# Mutating a minibinder against a lipoyl-binding domain

The target is a lipoyl-binding domain-containing protein from Alphaproteobacteria, possibly just one domain of it: MSVAPDNVIIGIDATCASVNAYDLVVTDIMVSVGDTVEAEQILMILEYNKVVTEVTAPAPGTVVEILCQLRDEVQVGERLINIRPY

The starting design is a 90-residue helical minibinder: SFSSRKAQLVVFLFVRQFGDEDLRERVKRMKAAEYAEFAEVIREELGVDFGRLKEPTAVKDALEEKARSEPEKMRGLRRLLKEFIRRVQQ

Structure prediction before any mutation:
Amino acid sequence: MSVAPDNVIIGIDATCASVNAYDLVVTDIMVSVGDTVEAEQILMILEYNKVVTEVTAPAPGTVVEILCQLRDEVQVGERLINIRPY
Amino acid sequence: SFSSRKAQLVVFLFVRQFGDEDLRERVKRMKAAEYAEFAEVIREELGVDFGRLKEPTAVKDALEEKARSEPEKMRGLRRLLKEFIRRVQQ
């Protein structure tokens, strides 16, 4: 009997290509809790000055929690979305 | 051609710039094939090789430039997107 991965959560954290980025703004949230997502799907967009950063799903799954809101300022490494992979 | 991720970005940044709130919400429900289809419409109309633009910021900048230089094309694309969504999301 195989045991399904129970309570496995993948956390998706803020990143930015700019080496000095801080106070990244959450400019768009593309998903809602309960949505299914695919690997590489864009979940949210962050901006630092004019630099756009995509926040993407690393694996297919279901969005279980969104830990930020539109227009929030977040720091690199801050947890933004939790997904449950399937 | 360009990746599924690039297609999503192109369509989303387009609708962010020219869509109203309802259109932006409907775009979030598009499927991967629908993103790919409409991203190609945008590419053909604007003549921008999005596949060669490696950074998300470059895609944003290209769309902003076309919005400034060819606003009638952008308005036409918005009308086409509304029609496209009506057809695929009935």

The site on the target combines the nonpolar side chains of Met30, Ile42, Ile45 and Val52 with the acidic Asp28, Glu40, Glu47 and Glu54, spread over strands and loops. The binder meets it with helices 1, 2 and 4. All structures and binding changes here are computed, not measured. Each variant is compared with its parent, the best design up to that point.

## Variant 1: P56Y

Would ordering P56Y give me a better binder than I have now?

Result: No, a far worse one is predicted. In the parent, the binder's Pro56 in helix 4 rests against target Val52 and Glu54. With tyrosine there, the complex has no reliable arrangement. Proline is compact, and the aromatic ring probably needs more room than this close approach to a target strand allows.

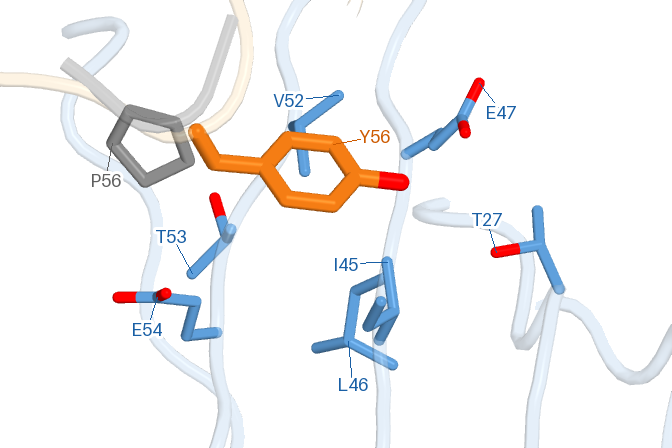
P56Y laid onto the parent's pose near target Val52 and Glu54, with the old side chain gray, the new one orange and target residues blue. Throughout, dashed lines are the polar contacts of just the one model drawn; the text goes by what most predictions agree on, which may be fewer bonds.

## Variant 2: R16L

What is the verdict on R16L: tighter, looser or the same?

Result: Looser, by prediction. The binder's Arg16, in helix 1, hydrogen-bonds to target Thr27 and forms salt bridges with Asp28 and Glu47. Leucine can do neither, which likely explains why the variant's position on the target becomes uncertain.

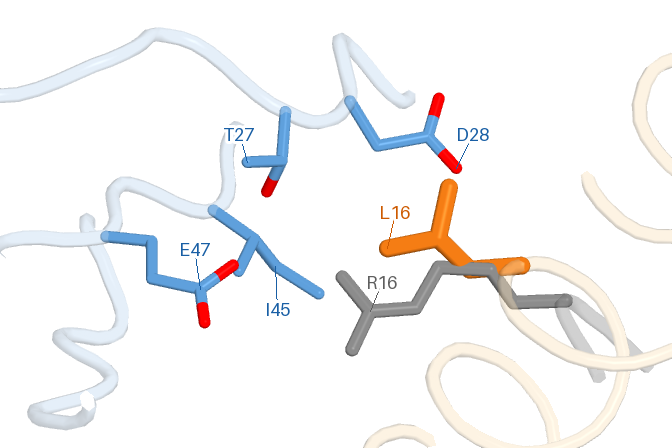
R16L beside target Thr27, Asp28, Ile45 and Glu47.

## Variant 3: K28V, P56W and T57M

Is binding better after K28V, P56W and T57M, or not?

Result: It is not, and the predicted loss is large. In the parent, Lys28 in helix 2 hydrogen-bonds to the backbone of target Ile29 and lies against Met30. Binder Thr57, next to Pro56, hydrogen-bonds to the backbone of target Val52. The variant removes these polar side chains, adds bulk at position 56 and finds no dependable fit. Any of the mutations could be responsible.

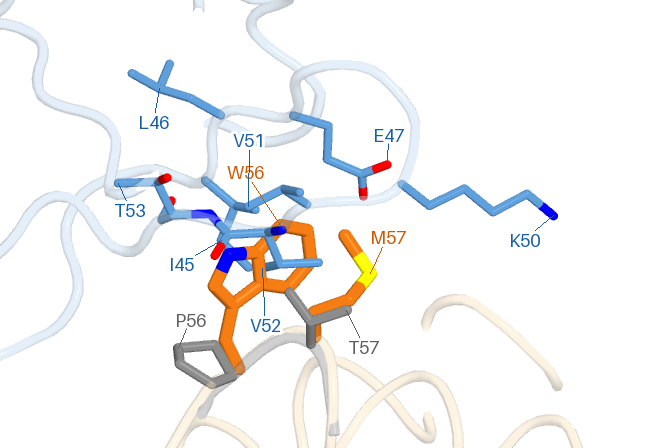
P56W and T57M laid onto the parent's pose near target Lys50, Val51, Val52 and Thr53.

## Variant 4: R16V

Would R16V be a step backward for this binder?

Result: Yes, predicted binding worsens sharply. Valine lacks the reach and charge that link binder Arg16 to target Thr27, Asp28 and Glu47, and no trustworthy complex emerges. Valine also suits helices less well than leucine, though the contacts cannot say why it fares worse.

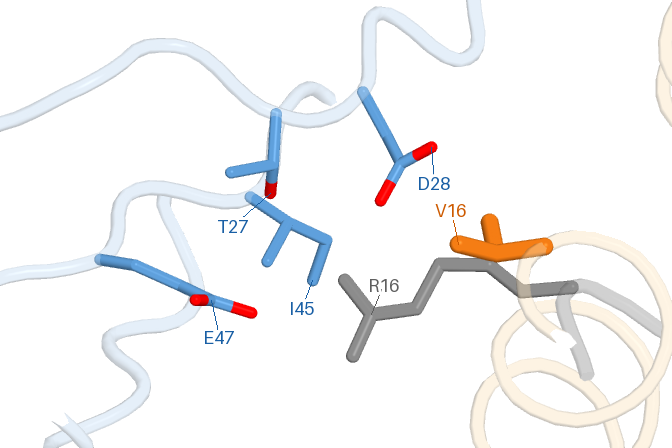
R16V beside target Thr27, Asp28, Ile45 and Glu47.

## Variant 5: L9N, F12W and K28T

Would ordering L9N, F12W and K28T get me a better binder?

Result: No, the expected binding is much weaker. In the parent's helix 1, Leu9 packs against target Ile42 and Glu54, and Phe12 against Met30. The variant makes the first polar and the second larger, while shortening the lysine that reaches the backbone of target Ile29. Its placement is unresolved, and the effects cannot be separated.

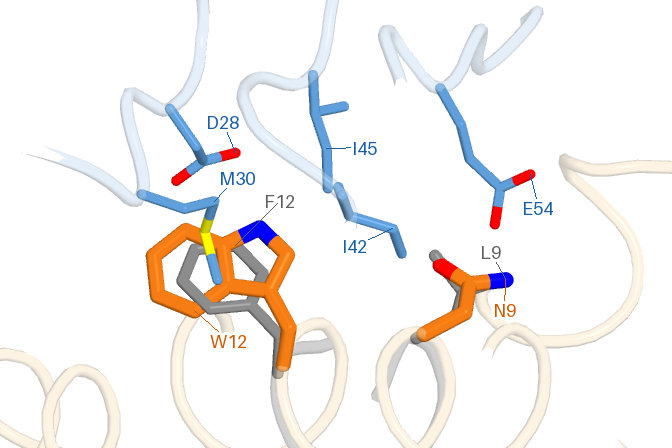
F12W and L9N laid onto the parent's pose near target Met30, Ile42, Ile45 and Glu54.

## Variant 6: L9K

Does L9K make binding tighter, looser or the same?

Result: Far looser, as modelled. A lysine at binder position 9 could in principle pair with target Glu54, but it replaces leucine's nonpolar contact with Ile42, and the variant does not dock convincingly. A charge seems poorly tolerated in this packed spot.

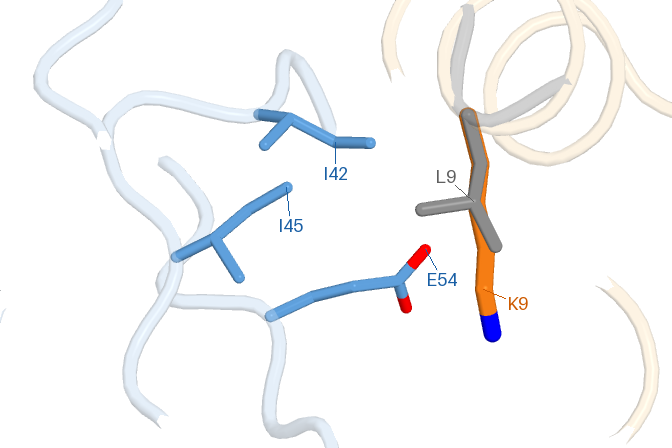
L9K laid onto the parent's pose near target Ile42, Ile45 and Glu54.

## Variant 7: Q8E

Is binding better after Q8E, or not?

Result: No, it is predicted to be far worse. The binder's Gln8 lies against the target loop at Gln41 and Ile42, hydrogen-bonding to the Ile42 backbone. Glutamate has nearly the same shape, yet leaves the binding mode in doubt. It cannot donate a side-chain hydrogen bond and brings negative charge near target Glu40, and either could explain the loss.

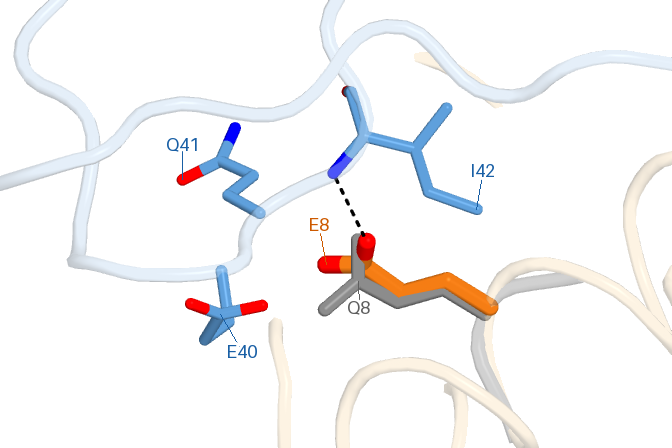
Q8E beside target Glu40, Gln41 and Ile42.

## Variant 8: E83A

Would E83A set this binder back?

Result: No, it is a predicted step forward, and the variant becomes the parent. Binder position 83, in helix 5, makes no lasting contact with the target as glutamate or alanine, so contacts do not explain the gain. Alanine may favor the helix, or shedding a negative charge may suit the acidic target.

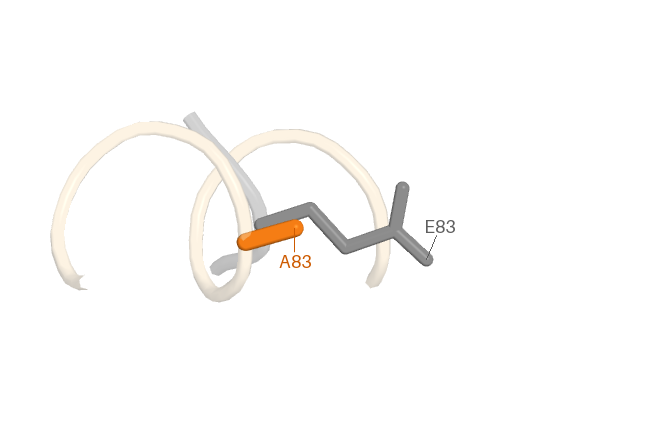
E83A, with no target residue close enough to be drawn.

## Variant 9: R5H, L9Y and T57M

Would I get a better binder by ordering R5H, L9Y and T57M?

Result: No, a much worse one is expected. The binder's Arg5, in helix 1, forms salt bridges with target Glu40 and Glu54 and packs against Ile42, Glu54 and Thr56. Histidine is shorter and mostly neutral, tyrosine may crowd position 9, and methionine lacks the hydroxyl that Thr57 offers the target backbone. No credible complex results, and no single mutation can be blamed.

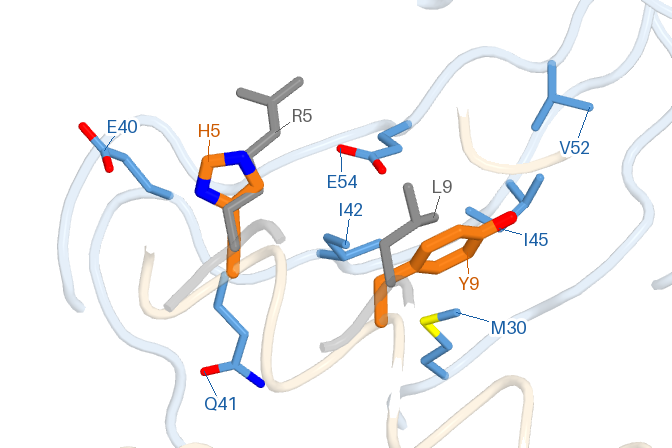
R5H and L9Y near target Glu40, Ile42, Ile45 and Glu54.

## Variant 10: F12I

What is the verdict on F12I: tighter, looser or the same?

Result: Much tighter, by prediction, and this is the new parent. In the outgoing parent, Phe12 touches target Asp28, Met30 and Ile45. Ile12 keeps Met30 and meets Ile42 in place of the others, while binder Lys60 in helix 4 gains a salt bridge to target Glu47. The smaller, branched side chain appears to fit the nonpolar patch better, perhaps letting helix 4 settle too.

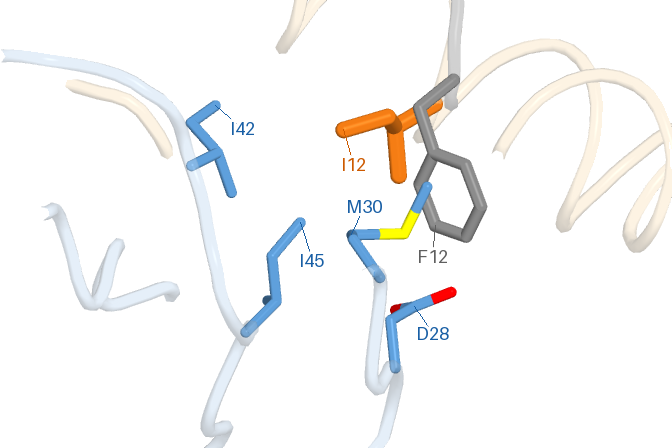
F12I beside target Asp28, Met30, Ile42 and Ile45.

## Variant 11: R5I, V10I and K82E

Is binding better after R5I, V10I and K82E, or not?

Result: Better, yes, in the prediction, and all three mutations carry forward. Binder position 5 gives up its salt bridges, but isoleucine packs against target Glu40, Ile42, Glu54 and Thr56. Binder Leu9 loses touch with target Ile42, and positions 10 and 82 make no steady target contact before or after. Nonpolar packing seems able to replace the charge pairing at position 5, although the gain belongs to the set as a whole.

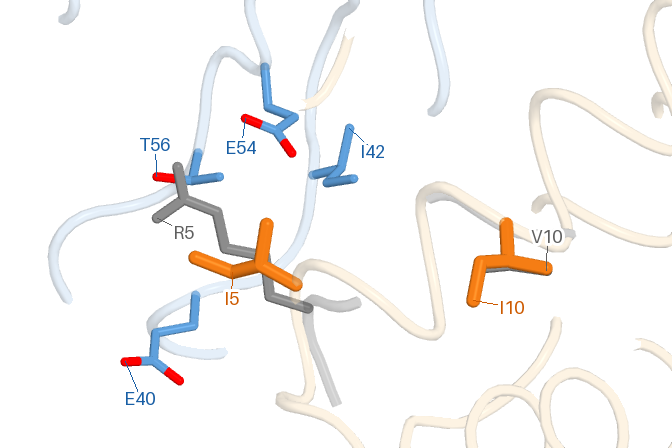
R5I and V10I, with target Glu40, Ile42, Glu54 and Thr56.

## Variant 12: I12K

Would I12K be a step backward?

Result: Yes, a large one in predicted binding. The parent's Ile12 now nestles among target Met30, Ile42 and Ile45. With lysine, the binder has no well-defined place on the target. Burying a charge among these nonpolar side chains is probably too costly, even with target Asp28 nearby.

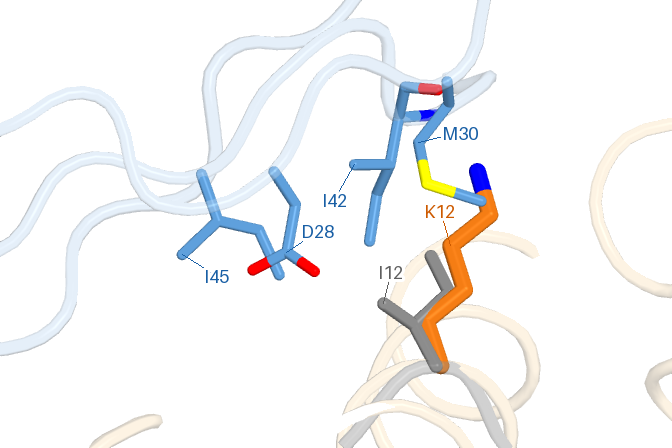
I12K laid onto the parent's pose near target Asp28, Met30, Ile42 and Ile45.

## Variant 13: L13V, R29M and T57I

Would ordering L13V, R29M and T57I improve on the parent?

Result: No, the modelled binding is far weaker. Binder Leu13 only grazes target Ile45, and binder Arg29 has no consistent target contact, whereas Thr57 hydrogen-bonds to the backbone of target Val52. The variant cannot be placed with confidence. Losing the threonine hydroxyl is a plausible cause, but the other mutations could disturb the binder's own helices.

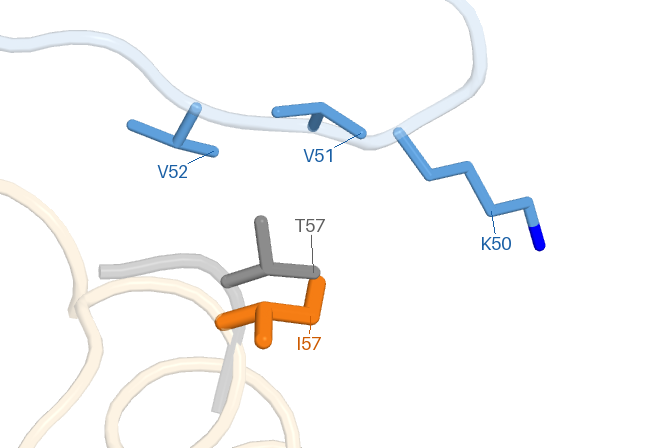
T57I beside target Lys50, Val51 and Val52.

## Variant 14: R16L

On the current parent, does R16L bind tighter, looser or the same?

Result: Far looser, as computed. Binder Leu16 touches target Asp28, but the salt bridges to Asp28 and Glu47 and the hydrogen bond to Thr27 are gone. Binder Ile5 also loses target Ile42, and Pro56 loses Glu54. The arginine seems to hold the wider interface in position.

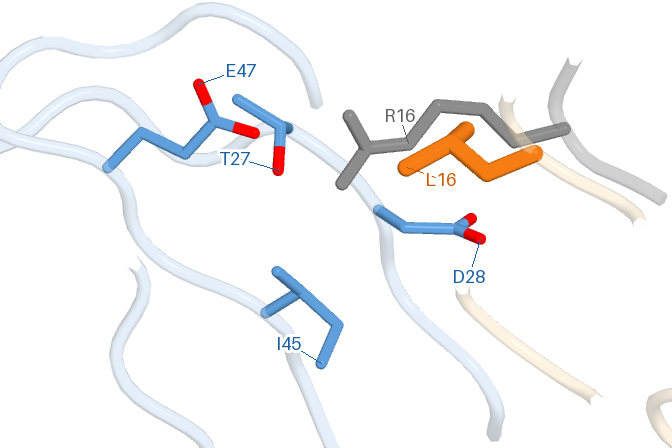
R16L beside target Thr27, Asp28, Ile45 and Glu47.

## Variant 15: I5V

Is binding better after I5V, or not?

Result: Not better; predicted binding is about the same, and the parent stays. Binder Val5 meets target Glu40, Ile42, Glu54 and Thr56 just as isoleucine does. The extra carbon of isoleucine apparently adds little.

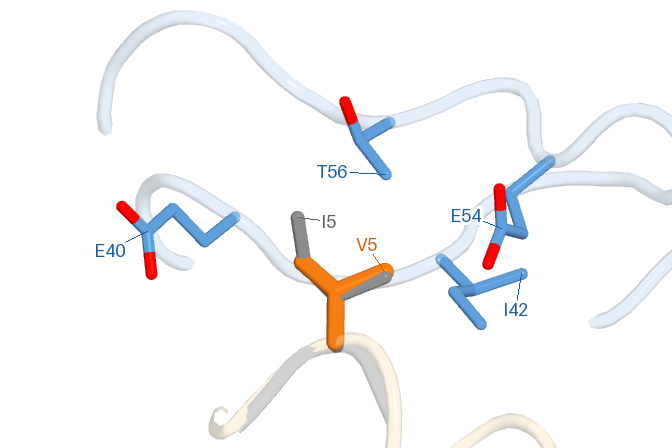
I5V beside target Glu40, Ile42, Glu54 and Thr56.

## Variant 16: I12F

Would I12F be a step backward for this binder?

Result: Yes, predicted binding falls steeply. The restored Phe12 keeps target Met30 and Ile45 but trades Ile42 for Asp28, and binder Lys60 loses its salt bridge to target Glu47. This mirrors F12I and supports the idea that the ring fits this patch less well than isoleucine.

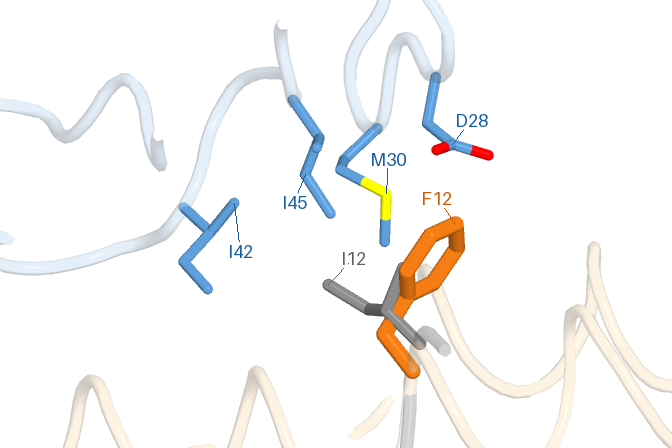
I12F beside target Asp28, Met30, Ile42 and Ile45.

## Variant 17: L9K

Would ordering L9K on the current parent give me a better binder?

Result: No, a far worse one is predicted. Binder Leu9 packs against target Glu54, and lysine keeps that contact while adding a salt bridge to it and touching Val52. However, binder Pro56 slips from target Val52 and Glu54 to Val51, and binder Thr57 exchanges its hydrogen bond to the Val52 backbone for contact with Lys50. The lysine appears to displace helix 4, costing more than its salt bridge returns.

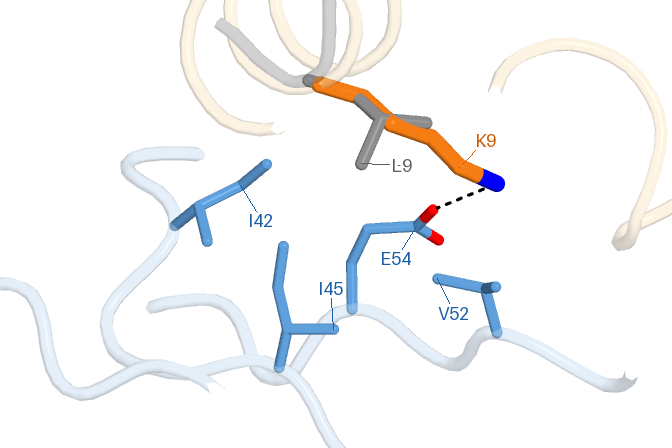
L9K beside target Ile42, Ile45, Val52 and Glu54.

## The overall best design

Variant 11 ranks highest, carrying R5I, V10I, F12I, K82E and E83A. Its interface is modelled with confidence, and its predicted binding is far better than the starting design's.

Its sequence is: SFSSIKAQLIVILFVRQFGDEDLRERVKRMKAAEYAEFAEVIREELGVDFGRLKEPTAVKDALEEKARSEPEKMRGLRRLLEAFIRRVQQ

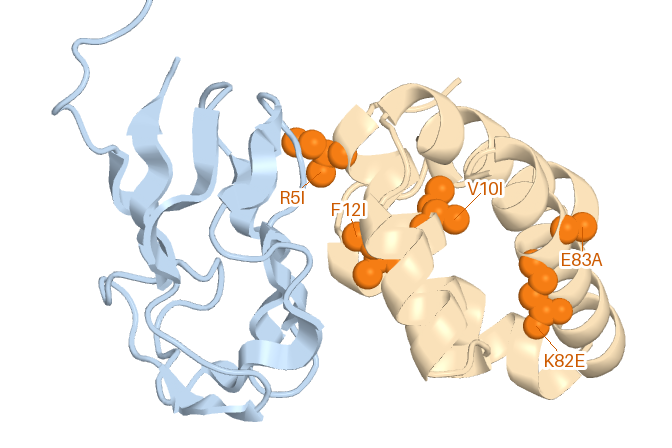
The final complex, with the target pale blue, the binder pale orange and side chains that differ from the start as orange spheres.

## What does this target want from a binder?

The predictions favor modestly sized nonpolar side chains along binder helix 1. Isoleucine at position 12, against target Met30, Ile42 and Ile45, is the clearest gain. Isoleucine or valine serves at position 5, and leucine is preferred to lysine at position 9.

Around this packing, they favor keeping binder Arg16 for target Thr27, Asp28 and Glu47, and Gln8 for the backbone of target Glu40 and Ile42. The compact Pro56 holds helix 4 against target Val52 and Glu54. Binder Lys28 and Thr57 bond to the target backbone and look worth keeping, though neither is mutated alone. Binder Lys60 pairs with target Glu47 but is never mutated.

The predictions disfavor aromatic bulk at binder positions 12 and 56, lysine at 9 or 12, glutamate at 8, and leucine or valine at 16. Although the site is acidic, positive charge appears to help only where it reaches a partner without disrupting the packing.